The target is the small ribosomal subunit protein uS17 from Phytoplasma australiense, possibly one domain of it.

Target sequence: MKRNSRKTFVGKVVSDKMQKTITVVVDIYKKDPLYGKRVRQSKKFHVHDEEQVAKIGNLVNFMETRPLSKTKKFRLLKVLSHGKESEVRHSGETK

Starting binder, a minibinder of 73 residues: DEELEIAVRILERAMDIFWEAMEILEELAENSSGERKRIFENLYDIVDDLYDRTFDARFDLIFILKKLEEEEQ

Structure prediction before any mutation:
């Protein structure tokens, strides 16, 4: 029975210094060892950006790829928000 | 507990080191071919696993600290 075997993620680009690879920070949830409650944590991922379209501050959607190589495990799907250009209108208004 | 707080910071630094090593290994792999490329890709995968395990260890250690602080109260 095949469910979608490729996980997708949403995160914020924090580095684009590598050639065709961006660093994306994603909020994940882990159960704490003390109370078993889900706790938010941030984890970095190297994401392949072949077209080099993502910039620092962008909110991006990316996915696991078929493991064609050990260095290319995740691939950019699309840029969801340009960060600075989208401002903080969703979190607050500046009028 | 000051010693545990130091351990957390050391694990954070270790994660940074592993992350930087992964970047170097990826660049070496991209600039190599054949068997050399495969070797660098395998090393990258090993360091990636080290990063992930260190991340988990740091997470667990933070909660051990919280437990100890609560017991001192």

Every structure and every effect described here was computed, by comparing interface scores from a structure prediction model, and none was measured.

The first round introduced Glu70 to Lys into the starting design, the first parent sequence (the term used here for the best design so far), and was predicted to have no real effect on binding. Residue 70 sits near the end of the binder's second helix, where Glu70 hydrogen-bonded to the target's Tyr35. Lys70 held no lasting contact with the target, while the binder's Glu26, on helix 1, gained contact with the target's Thr21. The lost hydrogen bond was probably worth little in this setting. The parent sequence stayed as it was.

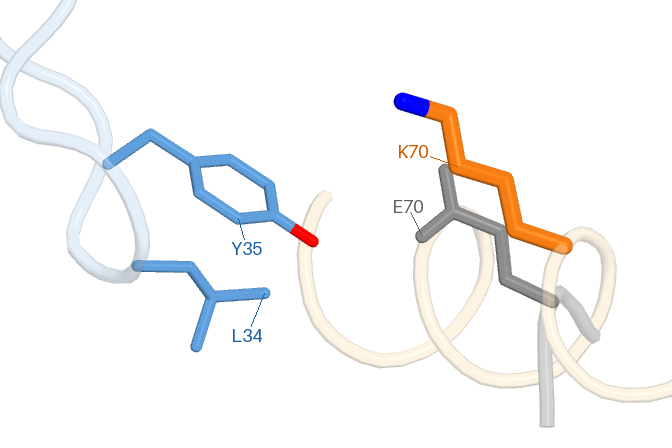
Close-up of Glu70 to Lys near the target's Leu34 and Tyr35, with the old side chain in gray, the new one in orange and the target's residues in blue. Dashes in these pictures mark polar contacts in a single prediction; the text goes by what most predictions agree on, which may be fewer bonds.

The second round applied Phe59 to Met, a single replacement in the middle of the binder's helix 2, and it was predicted to be beneficial for binding the target. Phe59 had lain against the target's Lys30, Lys31, Asp32, Val39 and Gln41; Met59 kept only Lys30, Val39 and Gln41. Around it, the binder's Tyr51 gained contact with the target's Lys43 and a hydrogen bond to the backbone of Lys44, and Arg58 gained one to Gln41. Phe55, Phe63 and Lys67 each gave up a contact. Methionine is greasy but flexible, which may suit a surface mixing a valine with long polar side chains. Met59 joined the parent sequence.

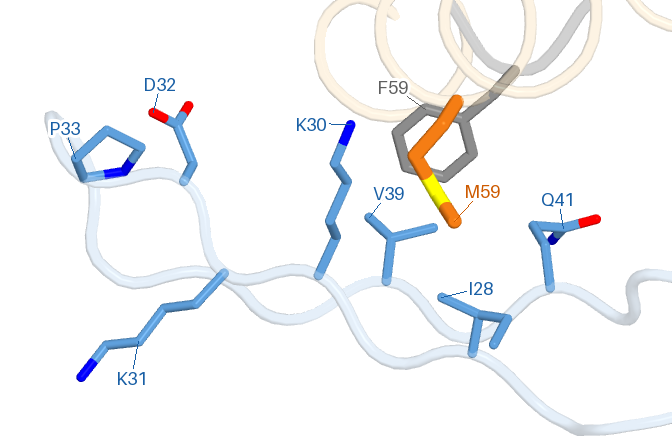
Close-up of Phe59 to Met, with the target's Ile28, Lys30, Lys31, Asp32, Pro33, Val39 and Gln41.

In the third round the replacement was Ile62 to Lys, also on helix 2, and binding to the target was expected to weaken. Ile62 had rested against the target's Val39 and Gln41, and Lys62 kept only Gln41. A charged side chain is a poor partner for valine, which likely accounts for the drop. The parent sequence kept Ile62.

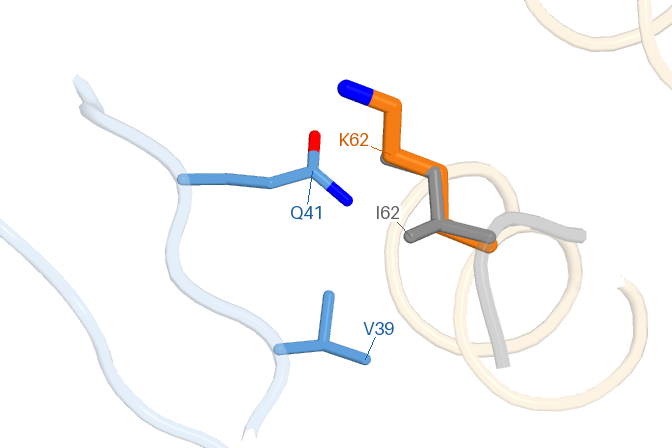
Close-up of Ile62 to Lys, with the target's Val39 and Gln41.

The fourth round paired two replacements on helix 1, Trp19 to Phe and Glu26 to Met; the predicted change in binding was a large increase. Phe19 touched the same four target residues as Trp19 had, Thr23, Lys44, Phe45 and His46, but without the tryptophan's hydrogen bond to His46. Met26 kept the target's Met18 and Thr71 and added contact with Thr21 and His46. The binder's Met22 and Glu23 also came against His46, and the backbone of Phe55 gained a hydrogen bond to Gln41. The wider nonpolar contact from Met26 is a plausible contributor, but the two replacements were not separated here. Both entered the parent sequence.

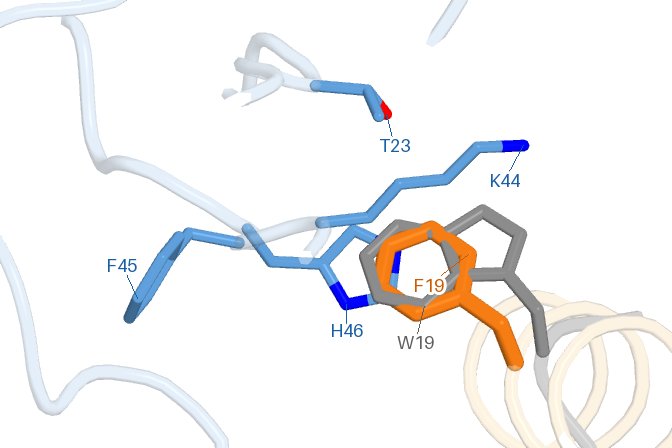
Close-up of Trp19 to Phe, with the target's Thr23, Lys44, Phe45 and His46.

The fifth round carried three replacements, Met26 to Asp, Asn42 to Asp and Lys66 to Glu, and the binder's affinity for its target was predicted to fall. Asp26 kept contact with the target's Met18 and hydrogen-bonded to Thr71, but no longer reached Thr21 or His46. On helix 2, Asp42 exchanged a hydrogen bond with the target's Lys70 for a salt bridge to it, and Glu66 made only slight contact with Lys37 and Val39, where Lys66 had lain against Val39. The lost nonpolar contact at position 26 may have mattered most, though the round could not show it. The parent sequence was unchanged.

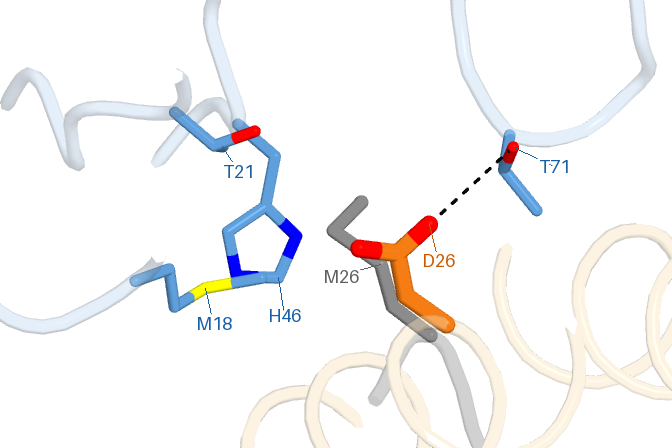
Close-up of Met26 to Asp, with the target's Met18, Thr21, His46 and Thr71.

In the sixth round, Phe63 to Ile, Lys66 to Glu and Lys67 to Asp were introduced together near the end of helix 2, and the trio was predicted to improve binding to the target. Ile63 held the same target residues as Phe63 had: Lys30, Asp32 and Val39. Glu66 only grazed Val39. Asp67 made fuller contact with the target's Leu34 and Tyr35 than Lys67 had, although it also sat near Asp32, which carries the same charge. The binder's Glu71 gained a hydrogen bond to Tyr35, while Met59 lost Val39. Extra negative charge may suit a target so rich in lysine, but no single member of the trio can claim the gain. All three joined the parent sequence.

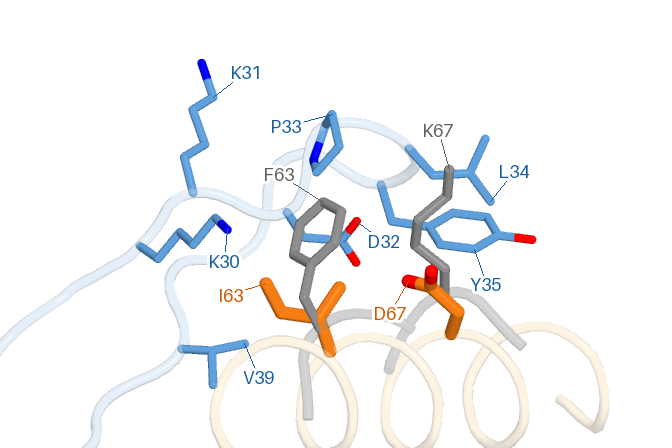
Close-up of Phe63 to Ile and Lys67 to Asp, with the target's Lys30, Lys31, Asp32, Pro33, Leu34, Tyr35 and Val39.

The seventh round applied Glu27 to Phe on helix 1 and Asp52 to Thr on helix 2, a pair predicted to be neutral for binding the target. Glu27 had only brushed the target's Met18, and Phe27 found no stable partner. Asp52 had formed a salt bridge with the target's Lys43, which Thr52 replaced with a hydrogen bond. That remaining polar contact may have been enough. The parent sequence kept Glu27 and Asp52.

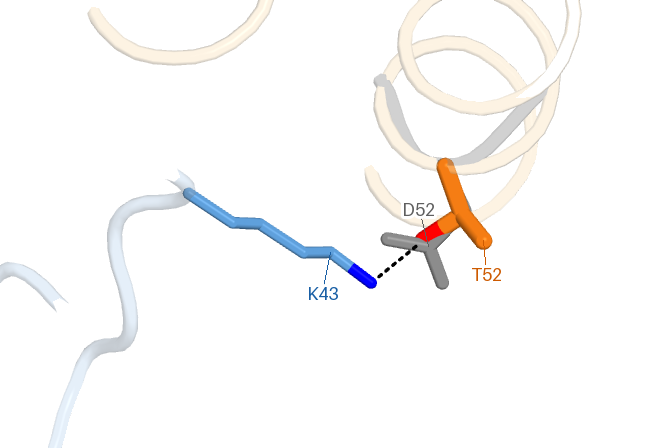
Close-up of Asp52 to Thr beside the target's Lys43.

The eighth round combined Phe19 to Arg and Glu23 to Asp on helix 1 with Glu41 to Asp at helix 2, and binding to the target was predicted to weaken greatly. In the parent sequence, Phe19 lay against the target's Thr23, Lys44, Phe45 and His46; Glu23 touched Met18 and hydrogen-bonded to His46; Glu41 rested on Thr71. The model could not place the variant reliably, so its new contacts cannot be read. Arginine brings positive charge next to Lys44 and gives up the aromatic ring, a likely part of the trouble, but the three replacements were not tested apart. None was kept.

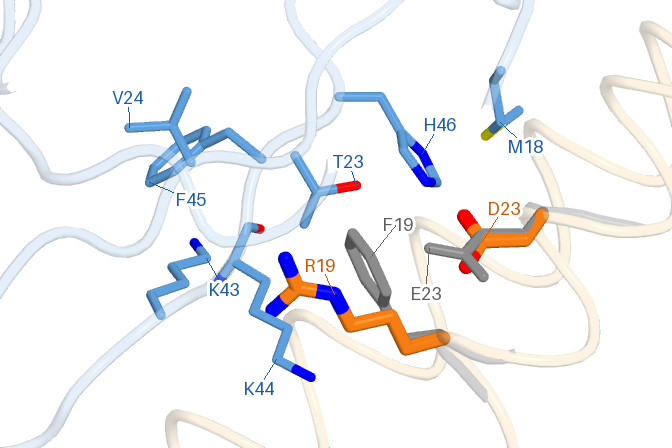
Close-up of Phe19 to Arg and Glu23 to Asp, with the variant laid onto the earlier design's pose and the target's Met18, Thr23, Val24, Lys43, Lys44, Phe45 and His46.

The ninth round held one replacement, Glu30 to Asp on helix 1, and the predicted change in binding was a large decrease. Glu30 had made only slight contact with the target's Thr71 and Lys72, and the charge was preserved, so the contacts do not explain so big a drop. The model again gave no dependable placement for the variant. The parent sequence kept Glu30.

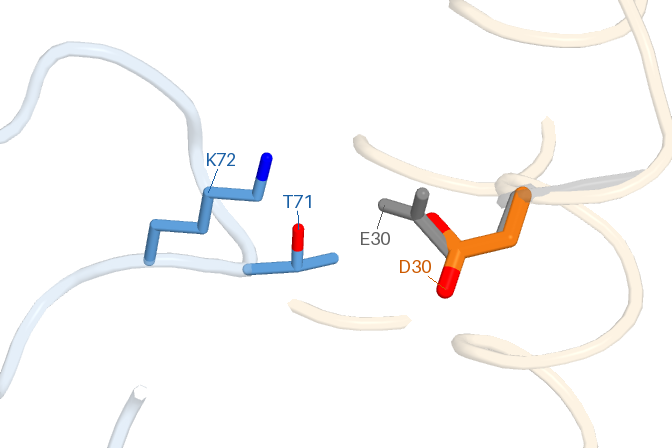
Close-up of Glu30 to Asp, with the variant laid onto the earlier design's pose and the target's Thr71 and Lys72.

With Phe19 to Asp on helix 1 and Asn42 to Phe on helix 2, the tenth round's binder was predicted to lose affinity for the target. Asp19 formed a salt bridge with the target's Lys44 and a hydrogen bond to His46, but gave up the contacts with Thr23 and Phe45. Phe42 only skimmed Lys70, where Asn42 had made a hydrogen bond and closer contact. The new polar bonds probably did not make up for the lost aromatic surface, though Phe42 may share the blame. The parent sequence stood.

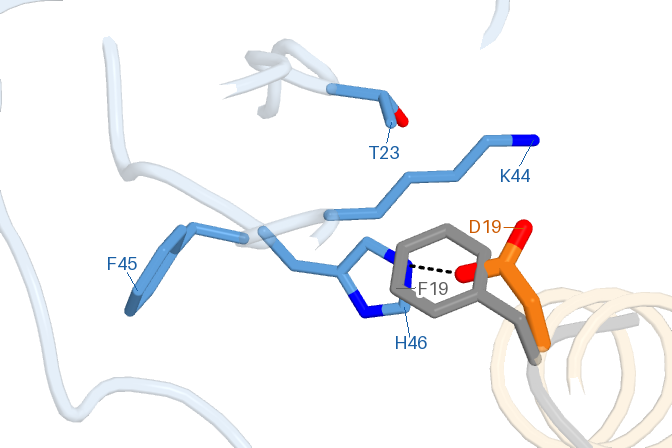
Close-up of Phe19 to Asp, with the target's Thr23, Lys44, Phe45 and His46.

The eleventh round introduced Phe19 to Trp on helix 1 with Lys37 to Arg and Met59 to Lys on helix 2, and was predicted to impair binding to the target severely. Trp19 touched the same four target residues as Phe19, and residue 37 had no steady target contact before or after. Lys59, however, kept only a light touch on the target's Gln41, where Met59 had also held Ile28 and Lys30. The binder's Asp60 lost its salt bridge with Lys30, while Glu70 gained one with Lys31. Placing a positive charge near Lys30 is the likeliest cause, though not an isolated one. Nothing was carried forward.

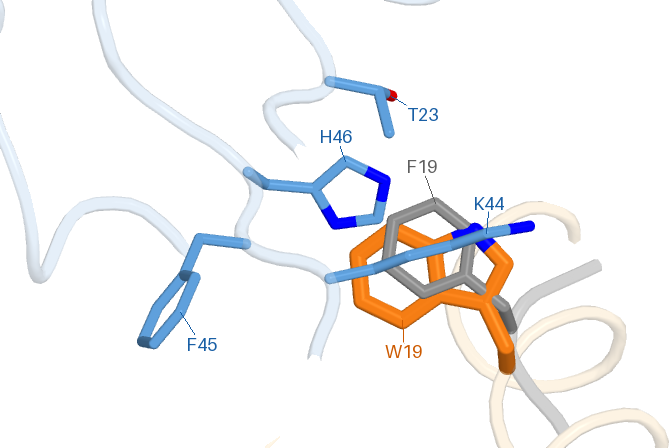
Close-up of Phe19 to Trp, with the target's Thr23, Lys44, Phe45 and His46.

The twelfth round made three replacements along helix 2, Asp45 to Tyr, Asp48 to Glu and Tyr51 to Gln, which together were predicted to be detrimental to binding the target. Tyr45 still lay against the target's Lys70 but lost the salt bridge Asp45 had made with Lys73. Glu48 preserved its own salt bridge with Lys73. Gln51 made only faint contact with Lys43 and Lys44, without Tyr51's hydrogen bond to the backbone of Lys44. The losses at 45 and 51 fit the result, but their shares are unknown. The parent sequence remained.

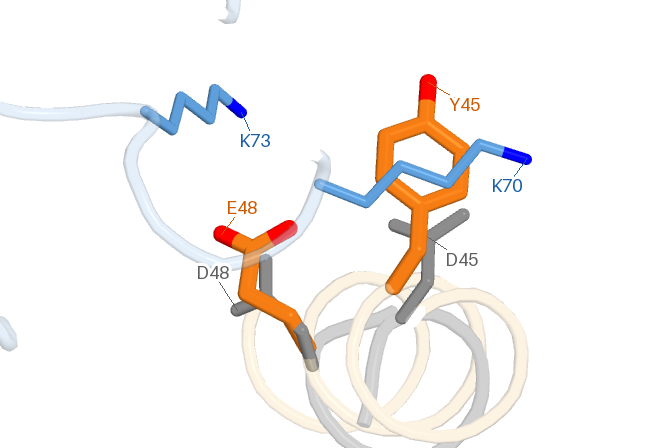
Close-up of Asp45 to Tyr and Asp48 to Glu, with the target's Lys70 and Lys73.

In the thirteenth round, Asp48 to Asn and Glu70 to Pro entered helix 2 together, and binding to the target was expected to weaken. Asn48 lost the salt bridge with the target's Lys73 and only grazed it. Glu70, which by now touched Tyr35 and formed a salt bridge with Lys37, gave way to a proline with slight contact to Tyr35 alone. Nearby, Asp67 lost Leu34 and Glu71 lost its hydrogen bond to Tyr35. Two lost charge pairs are a reasonable explanation. The parent sequence kept both acids.

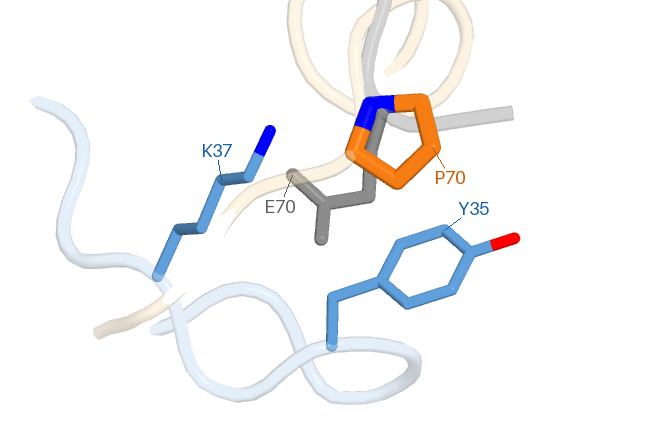
Close-up of Glu70 to Pro, with the target's Tyr35 and Lys37.

The fourteenth round tested Asn42 to Asp by itself, and the predicted change in binding was none to speak of. Asp42 traded the hydrogen bond to the target's Lys70 for a salt bridge, and the binder's Glu66 gained one with Lys37. Either side chain apparently satisfies Lys70 about equally well. Asn42 stayed in the parent sequence.

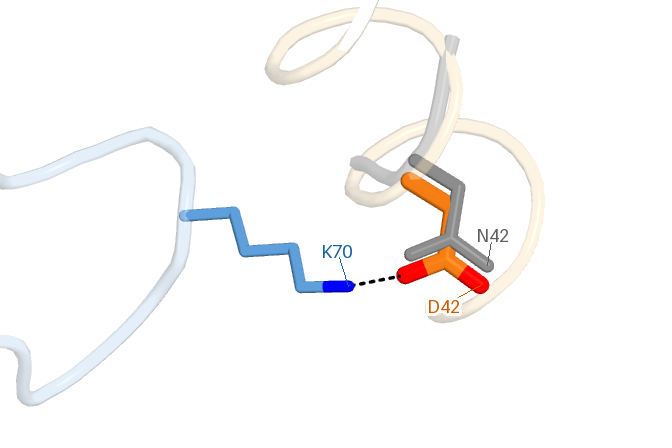
Close-up of Asn42 to Asp beside the target's Lys70.

The fifteenth round carried Glu71 to Leu, near the end of helix 2, and the binder's predicted affinity for the target held steady. Glu71 had touched the target's Tyr35 and hydrogen-bonded to it, while Leu71 made only slight contact there. The binder's Glu70 gained contact with Lys37, which may have offset the loss. The parent sequence kept Glu71.

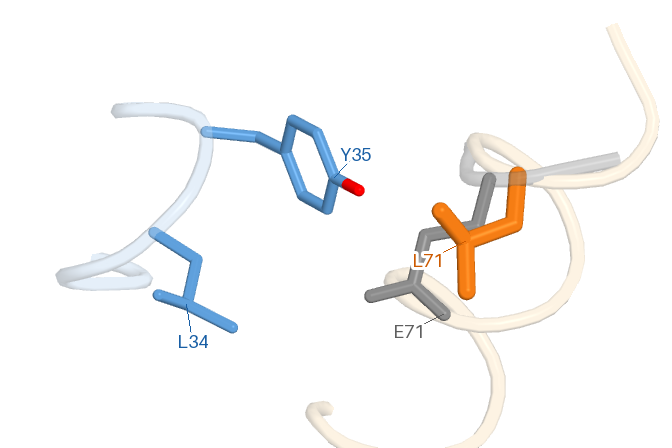
Close-up of Glu71 to Leu, with the target's Leu34 and Tyr35.

The sixteenth round placed Glu23 to Arg and Glu27 to Lys on helix 1, and together they were predicted to impair binding to the target very strongly. Glu23 had touched the target's Met18 and hydrogen-bonded to His46; Glu27 had only brushed Met18. The variant's placement was too uncertain for its contacts to be read. Swapping two acids for two bases facing a strongly basic target is a likely cause. Neither was kept.

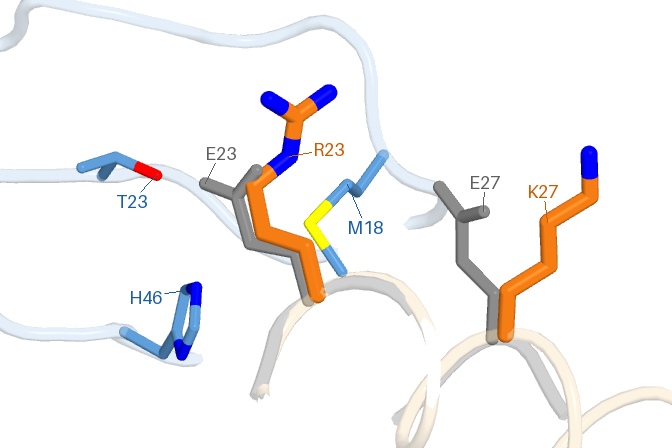
Close-up of Glu23 to Arg and Glu27 to Lys, with the variant laid onto the earlier design's pose and the target's Met18, Thr23 and His46.

The best design overall was therefore the parent sequence as it stood after the sixth round, with Phe19, Met26, Met59, Ile63, Glu66 and Asp67, and it was predicted to bind far better than the starting design.

Final binder sequence: DEELEIAVRILERAMDIFFEAMEILMELAENSSGERKRIFENLYDIVDDLYDRTFDARMDLIIILEDLEEEEQ

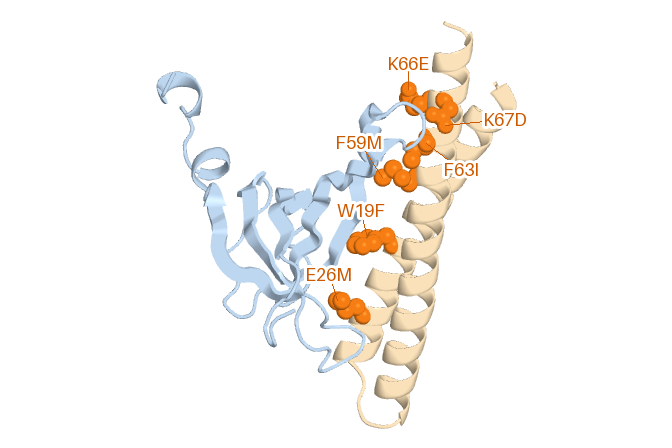
The whole final complex, with the target in pale blue, the binder in pale orange and the side chains that differ from the start as orange spheres.

Taken together, the predictions favor a binder that sets nonpolar side chains against the target's strands and acids against its many lysines. On helix 1, position 19 favors an aromatic residue over the target's Thr23, Lys44, Phe45 and His46; Arg and Asp there both came with losses, though always alongside other replacements. Position 26 seems to favor Met, again without a test in isolation. On helix 2, Ile62 and Met59 have the clearest support, each from a single replacement, and Lys at either position is best avoided. Ile63 served well beside them as part of a trio.

Around this core, Asp45 and Asp48 pair with the target's Lys73, Asp60 with Lys30 and Glu70 with Lys37, while Tyr51 reaches Lys43 and Lys44. Breaking several of these at once was predicted to cost binding, although the individual shares are unresolved. There is some freedom at position 42, where Asn and Asp scored alike, at 71, where Leu was tolerated, and at 52, where Thr was tolerated alongside a change at 27. Glu30 should be left alone even though its contacts do not show why, and basic residues at 23 and 27 together are best avoided.